A nanobody against a DUF2939 domain-containing protein

A phenylalanine stood at the very end of the target chain, offering an aromatic ring at the tip of a loop-like tail. The target was a DUF2939 domain-containing protein from a Chthoniobacterales bacterium, and the binder was a nanobody of 115 residues. All structures and effects on binding described here were a prediction model's presumably reasonable guesses, not measurements.

Target sequence: MNRGSDGVSALPSTFKISFYAGTLLAAILGLWLAQLWQADKQVRLHTEHFLAQIAERDWSGAGDFIAAEYQDDWGHDRKEVLNRLHLVLRFFTSLTITPAHPQVSANAPAGWWSAKVQIAGEGSEFTREIVDRVNGVTEPFVLHWQRQSWRPWDWKLIRVSNPGLKIPERGF

Starting nanobody: EVQLVESGGGLVQAGESLRLSCAASGSSGSFFMMGWYRQPPGKQREGVAAIFLGDFELYAESVKGRFAISKANAKNTVYLQMNSLRPEDTAVYYCKVTRNFQDYWGQGTQVTVSS

Predicted starting complex, target first:
Amino acid sequence: MNRGSDGVSALPSTFKISFYAGTLLAAILGLWLAQLWQADKQVRLHTEHFLAQIAERDWSGAGDFIAAEYQDDWGHDRKEVLNRLHLVLRFFTSLTITPAHPQVSANAPAGWWSAKVQIAGEGSEFTREIVDRVNGVTEPFVLHWQRQSWRPWDWKLIRVSNPGLKIPERGF
Amino acid sequence: EVQLVESGGGLVQAGESLRLSCAASGSSGSFFMMGWYRQPPGKQREGVAAIFLGDFELYAESVKGRFAISKANAKNTVYLQMNSLRPEDTAVYYCKVTRNFQDYWGQGTQVTVSS
Repeated sequence: MNRGSDGVSALPSTFKISFYAGTLLAAILGLWLAQLWQADKQVRLHTEHFLAQIAERDWSGAGDFIAAEYQDDWGHDRKEVLNRLHLVLRFFTSLTITPAHPQVSANAPAGWWSAKVQIAGEGSEFTREIVDRVNGVTEPFVLHWQRQSWRPWDWKLIRVSNPGLKIPERGF
Repeated sequence: EVQLVESGGGLVQAGESLRLSCAASGSSGSFFMMGWYRQPPGKQREGVAAIFLGDFELYAESVKGRFAISKANAKNTVYLQMNSLRPEDTAVYYCKVTRNFQDYWGQGTQVTVSS
């Protein structure tokens, strides 16, 4: 029975101080973790890493960011968008993707990243033409993210849109 | 297995036109890319024109404004209209199509432009 040590009032103020100090530290840590897991921060980080995977032409890595239910405004599913990126970007030996003034908005479990995108790179015979076509798109790309579970870091890309870019649903 | 047959090559004078065609057989599927490449004498094969993503067309800088690529989806055929031909356009022209990350090449057709 430890009632004797709890009943010794020589420590009640010390116990209260330690309890409030511990509670304050837990609250600070909890706030820090909540800030780290904020939806807008997660959307921005996921987009940055996704674009980095595309710039490295790491299609397996890029695919890990795309939801199985992905469907864009052009009718492409996850496999189709990865294949099209791969086929177009295979001409590059180096590729840089630079968003201009990206805007992030989130209302969990949904999130949006929007920016005009500029690319630069070196490569084979169609590389300059691809750069000119991508850099000529005047409307911002919008990447639509969705949290996939209760885990605050579990976000996948579900849709890409650009109101100024029309790609036929049927391709080759 | 996809088989490609190019046609339409030949000998022409500078300033004249040719139209190349490439028919794909042995496949009912869609292609992600259909395009034309050329190999000038003693040089590496280079891209000339391609259709991506349906109607997205790319052209090499040296042929922009002179060459036009088009397709006939019902026939699985891609065309290259070559206008204002120059002696430096002399090359073997190859058709290429891509499906499921497999590239299929034609046998090539000779285009010779005399001055």

Residues were numbered sequentially along each chain, not by an antibody scheme, and every mutation was in the binder. At the start, binder S30 in CDR1 lay against that terminal residue, target F172. Binder F32 and the CDR3 residues T98, F101 and D103 met a target helix bearing N83, H86, L87 and R90. CDR2 reached from R84, V88 and F91 on the target to a second helix bearing F126, I130 and R133. This design served as the first lead.

The first step was F56→E in CDR2, and its predicted consequence was greatly weakened binding. The phenylalanine had rested against target R133, whereas the variant could not be placed on the target with confidence. Glutamate might seem a natural partner for arginine, but arginine's flat guanidinium group and hydrocarbon stem also suit an aromatic ring, and that broad contact was probably worth more than an opposite charge.

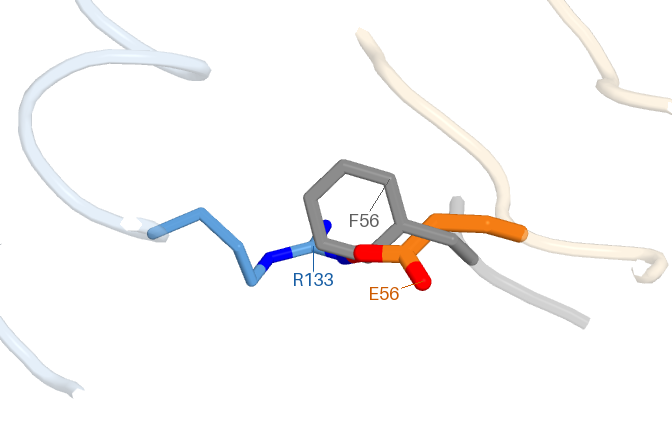
F56→E beside target R133, with the old side chain gray, the new one orange and target residues blue. Each close-up shows one of several predicted models, with close polar atoms joined by dashes; some don't hold up in repeat predictions, and the text doesn't count them.

With S30→T + G54→L, in CDR1 and CDR2, affinity was expected to decrease. S30 had contacted target F172, and G54 had grazed R170 and G171. The variant had no reliable pose, so the cause stayed unclear. Either added branch might have fitted awkwardly against the tail.

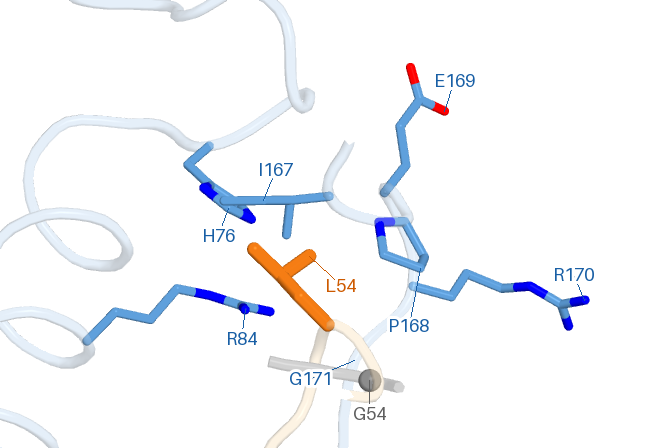
G54→L near target I167, P168, R170 and G171, with the variant laid onto the earlier pose.

Against the current lead, F31→Y + F56→W won on predicted affinity. In CDR1, F31 had made no lasting contact, while tyrosine just reached target F172. Tryptophan kept the contact with target R133 and plausibly gave it a broader aromatic face, although the credit could not be divided. Binder E61 lost a backbone hydrogen bond to target E129. Both mutations were carried forward.

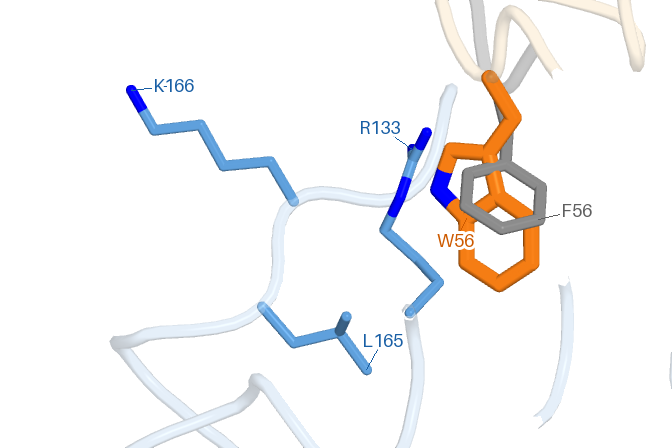
F56→W with target R133, L165 and K166.

D103→I in CDR3 sharply weakened modelled binding. The aspartate had formed a salt bridge with target R90, and with isoleucine no dependable pose emerged. The mutation both removed a charge and put a branched hydrocarbon beside a charged group, and this step alone could not tell which mattered.

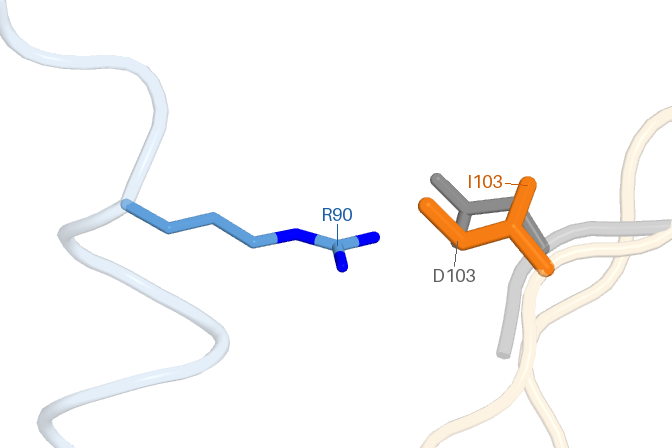
D103→I beside target R90, with the variant laid onto the earlier pose.

In the event of L53→F + F101→L, in CDR2 and CDR3, affinity was predicted to increase. L53 had only skimmed target R84 and the tail, whereas phenylalanine settled against R84, L87 and V88. L101 retained the contacts of F101 with target N83, H86 and L87, and binder F52 and T98 also closed on L87. Fuller burial of the helix's nonpolar face was a likely explanation, and the pair entered the lead.

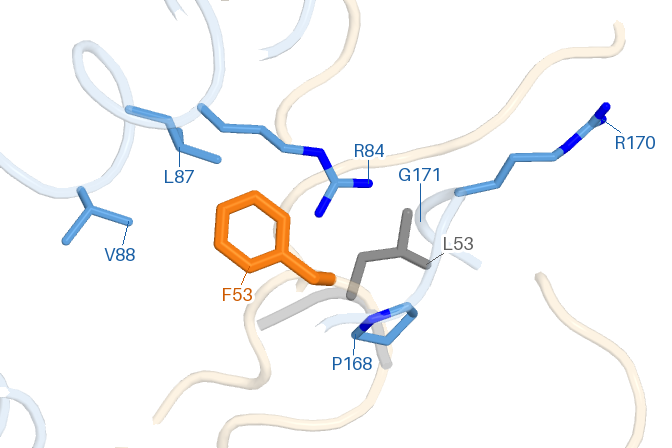
L53→F among target R84, L87, V88 and the tail residues P168, R170 and G171.

The A50→G variant, altered in CDR2, tied with the current lead on computed affinity. Alanine's methyl group had touched the ring of target F126, which glycine hardly reached. That small contact apparently contributed little, and the lead kept alanine.

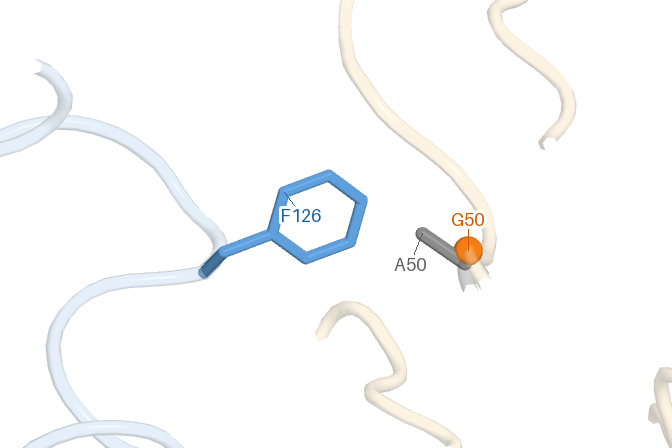
A50→G next to target F126.

The predicted consequence of D55→G + E57→L, both in CDR2, was weaker binding. D55 had leaned on target P168, and glycine gave up that contact. L57 preserved the backbone hydrogen bond to target R133, but binder Y31 lost a main-chain hydrogen bond that it had by then formed with F172. A looser hold on the tail may have been responsible, and the pair was dropped.

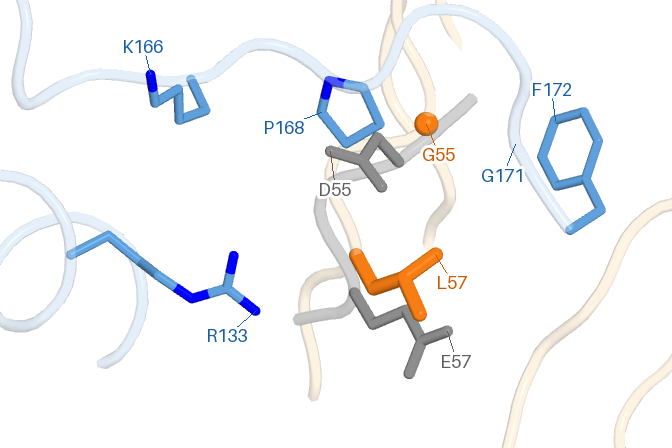
D55→G + E57→L with target R133, P168 and F172.

With M34→Q + F53→L, affinity was expected to fall steeply. M34 in CDR1 had lain against target F172, and the more polar glutamine did not stay there. L53 kept target R84 but exchanged L87 and V88 for P168 and F172. Binder S30 and F32 picked up F172, while I51 lost it, Y31 lost its hydrogen bond and F52 lost target L87. Nonpolar contacts had thus been disturbed at both helix and tail, and either could have been costly.

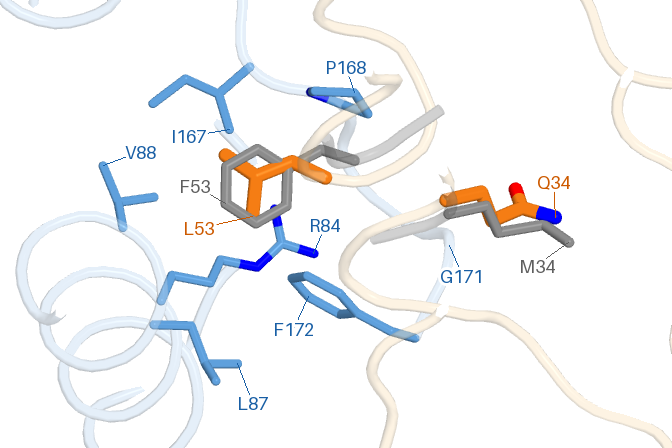
M34→Q + F53→L with target R84, L87, V88, P168 and F172.

Against the current lead, F53→S + L58→F in CDR2 lost heavily on predicted affinity. Serine hydrogen-bonded to target R84 but left L87 and V88, and binder D55 slipped off target P168. F58 kept leucine's contacts with target F126, E129 and I130 and added R133. The new contacts seemed a poor exchange for the ring at 53, though the extra bulk at 58 could also have hurt.

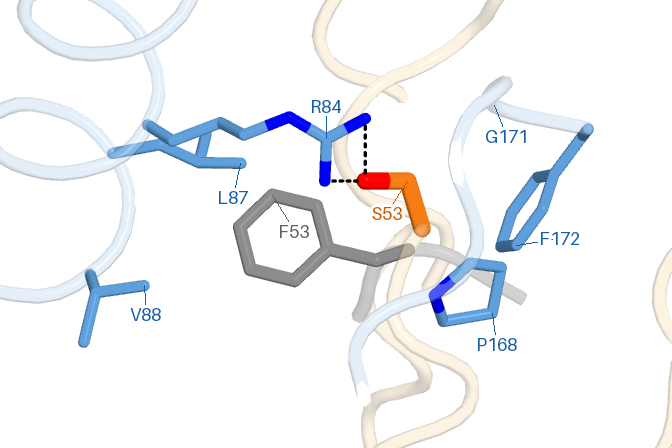
F53→S with target R84, L87, V88 and P168.

E57→P + L58→V, also in CDR2, preserved modelled binding. Proline, which has no amide hydrogen, lost the backbone hydrogen bond to target R133 and merely brushed E129. The shorter valine held target F126 and E129 but not I130. Binder W56 took up I130 and F32 gained target E80, perhaps offsetting the losses. The lead was unchanged.

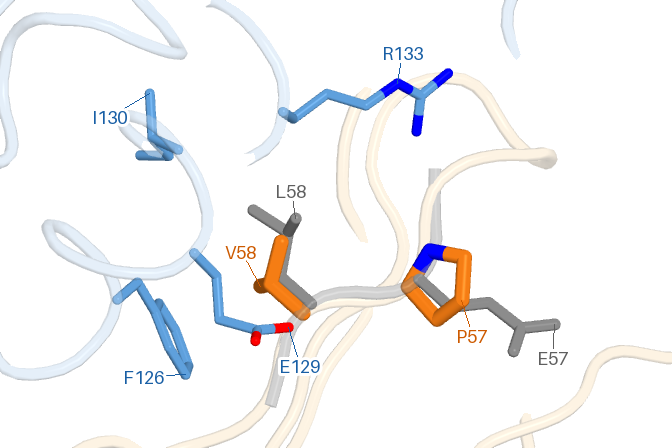
E57→P + L58→V along target F126, E129, I130 and R133.

In the event of K96→Q + T98→R in CDR3, affinity was predicted to drop markedly. Glutamine removed a positive charge near target R90, but arginine brought in another and displaced the hydrogen bond from T98 to R90. R98 still touched target L87, while binder L101 lost it and F52 gained V88. Repulsion and crowding at 98 offered the likeliest reading, and neither mutation was kept.

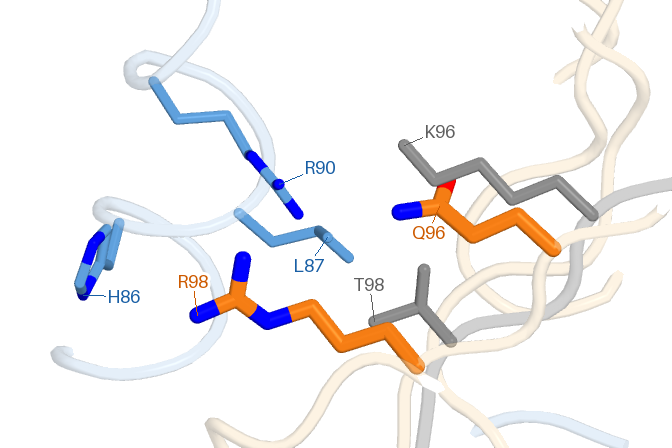
K96→Q + T98→R facing target H86, L87 and R90.

The Y31→F + F53→Y variant lost to the current lead on computed affinity. F31 stayed against target F172 without the main-chain hydrogen bond, although binder S30 gained a bond to that residue's backbone. Y53 hydrogen-bonded to target R84 and lay along P168, R170 and G171, away from L87 and V88. Like the leucine and serine variants, this one had left the helix's nonpolar patch, which suggested a shared cause.

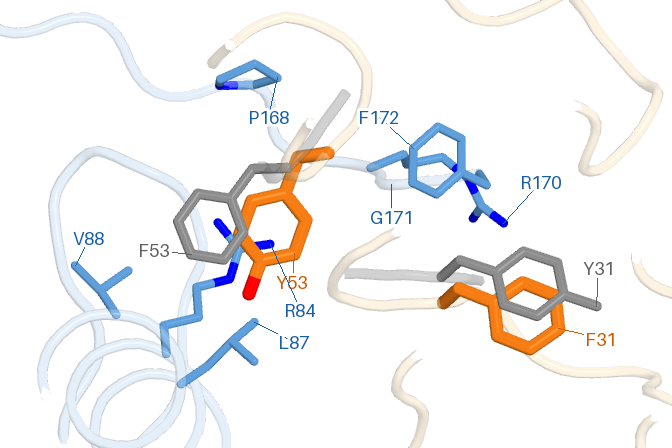
Y31→F + F53→Y with target R84, L87, V88 and the tail from P168 to F172.

The predicted consequence of F32→L in CDR1 was strengthened binding. Phenylalanine had contacted target L87, and leucine reached both L87 and R84. Binder G29 gained a main-chain hydrogen bond with target F172, although F53 lost L87. The smaller side chain may have let CDR1 sit more comfortably between helix and tail. Tested alone, it earned the credit and joined the lead.

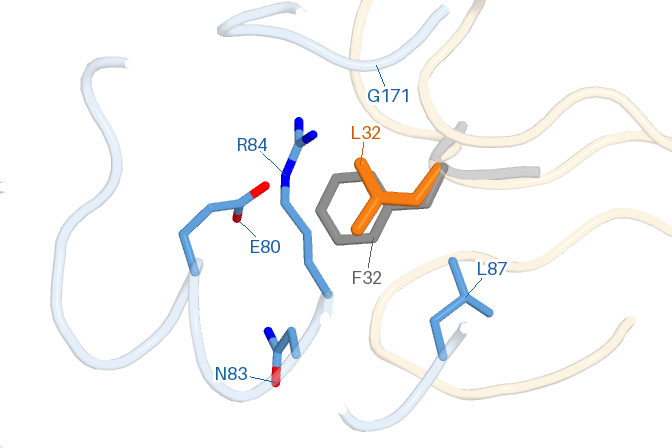
F32→L with target E80, N83, R84 and L87.

With Y59→N in CDR2, affinity was expected to stay put. Both side chains made only glancing contact with target F126 and E129, so the position appeared peripheral. Tyrosine was retained.

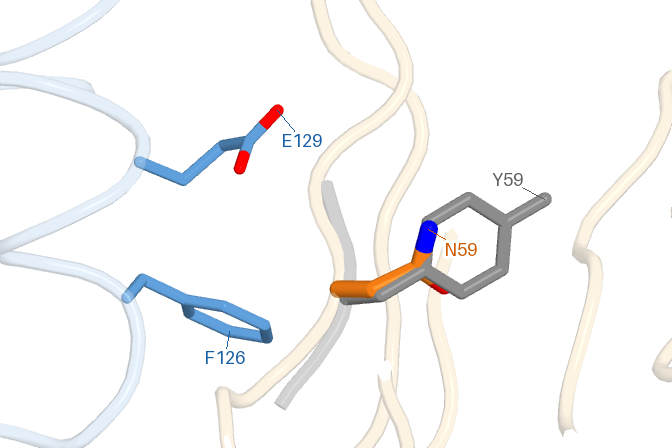
Y59→N near target F126 and E129.

Against the current lead, D103→S tied on predicted affinity. Serine gave up the salt bridge and scarcely reached target R90. Binder T98 lost its hydrogen bond to R90, but K96 also ceased to sit close to that like charge. The salt bridge therefore seemed dispensable, at least in this lead, and isoleucine's earlier result more probably reflected its bulk or nonpolar character. Aspartate stayed.

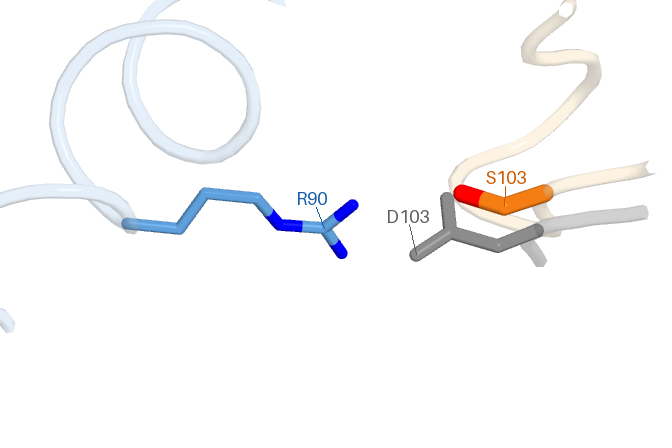
D103→S beside target R90.

G29→Y + I51→F, in CDR1 and CDR2, weakened modelled binding. Y29 kept the main-chain hydrogen bond with target F172 and added contact with R170. F51 touched F172 as isoleucine had, and binder F53 regained target L87, but Y31 no longer rested against F172. The contacts did not clearly explain the decline, though the added rings may have crowded the tail. The pair was discarded.

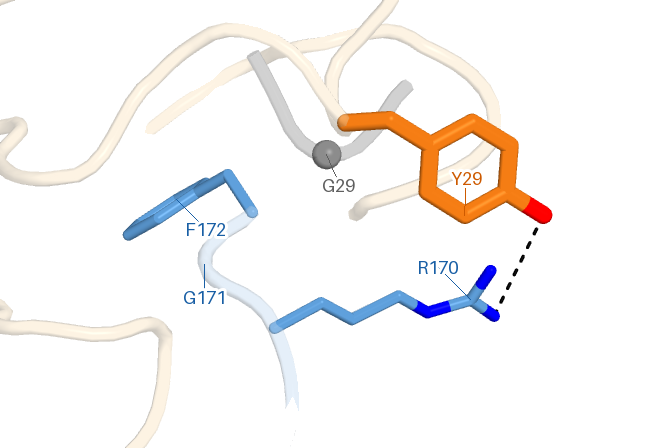
G29→Y with target R170, G171 and F172.

In the event of A50→R, affinity was predicted to decrease greatly. Alanine had sat against target F126, and the arginine variant yielded no trustworthy pose. Since glycine had been tolerated, the position probably lacked room for a long, charged side chain, even with target E125 nearby.

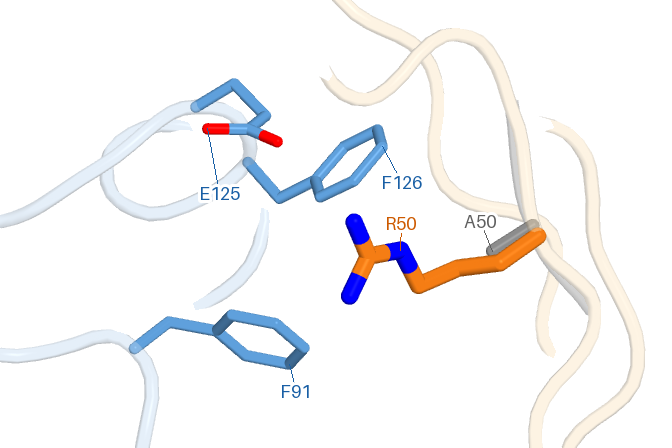
A50→R with target F91, E125 and F126.

The G54→M variant beat the current lead on computed affinity and replaced it. Glycine had only grazed target F172, while methionine lay against I167. Binder F53 gained target I167 and recovered L87, and S30 formed a main-chain hydrogen bond with F172, though D55 lost P168. The flexible, nonpolar chain apparently extended the hydrophobic contact to the tail. Leucine had been tried here only with S30→T and in an earlier lead, so the two results could not be compared directly.

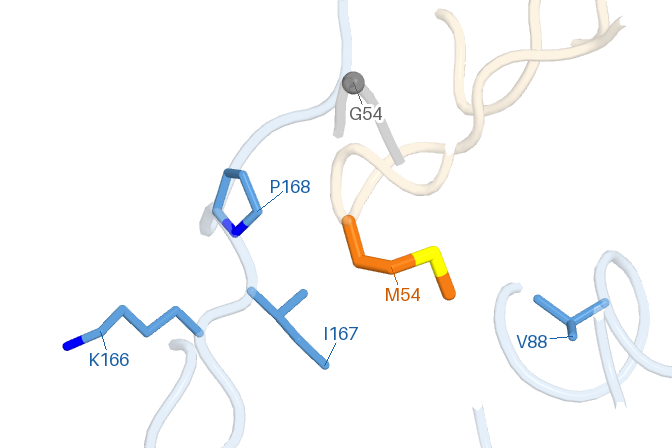
G54→M with target V88, K166, I167 and P168, with the old binder laid onto the new pose.

The best design overall carried F31→Y + F32→L + L53→F + G54→M + F56→W + F101→L. Its interface was modelled with confidence, and its predicted binding was far better than that of the starting nanobody.

Final nanobody: EVQLVESGGGLVQAGESLRLSCAASGSSGSYLMMGWYRQPPGKQREGVAAIFFMDWELYAESVKGRFAISKANAKNTVYLQMNSLRPEDTAVYYCKVTRNLQDYWGQGTQVTVSS

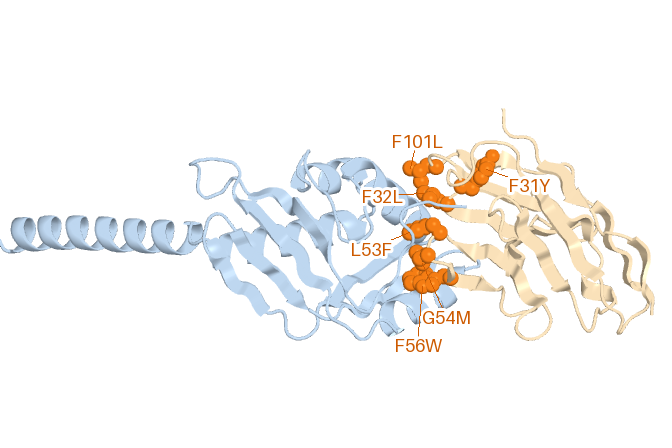
The final complex, with the target pale blue, the binder pale orange and the side chains that differ from the start as orange spheres.

The predictions favored a binder that covered the nonpolar face of the helix around target L87 and V88 and continued onto I167. Binder L32, F52, F53, M54 and L101 supplied that surface. Leucine at 32 and methionine at 54 each helped in isolation, while the case for phenylalanine at 53 rested on paired mutations. Target F172 was held by main-chain hydrogen bonds from binder G29, S30 and Y31 and by the side chains of Y31, M34 and I51, among others. On the second helix, the predictions favored an aromatic residue at binder 56 against target R133, a small one at 50 against F126, and leucine or valine at 58. Near target R90 they favored small polar residues, with threonine at 98 and either aspartate or serine at 103.

The predictions argued against glutamate at 56, arginine at 50 and isoleucine at 103. Less certainly, because the mutations came in pairs, they also argued against arginine at 98, smaller or hydroxyl-bearing residues at 53, glutamine at 34 and added rings at 29 and 51. Throughout, a close nonpolar fit appeared to count for more in the modelled binding than a matching charge or an extra side-chain hydrogen bond.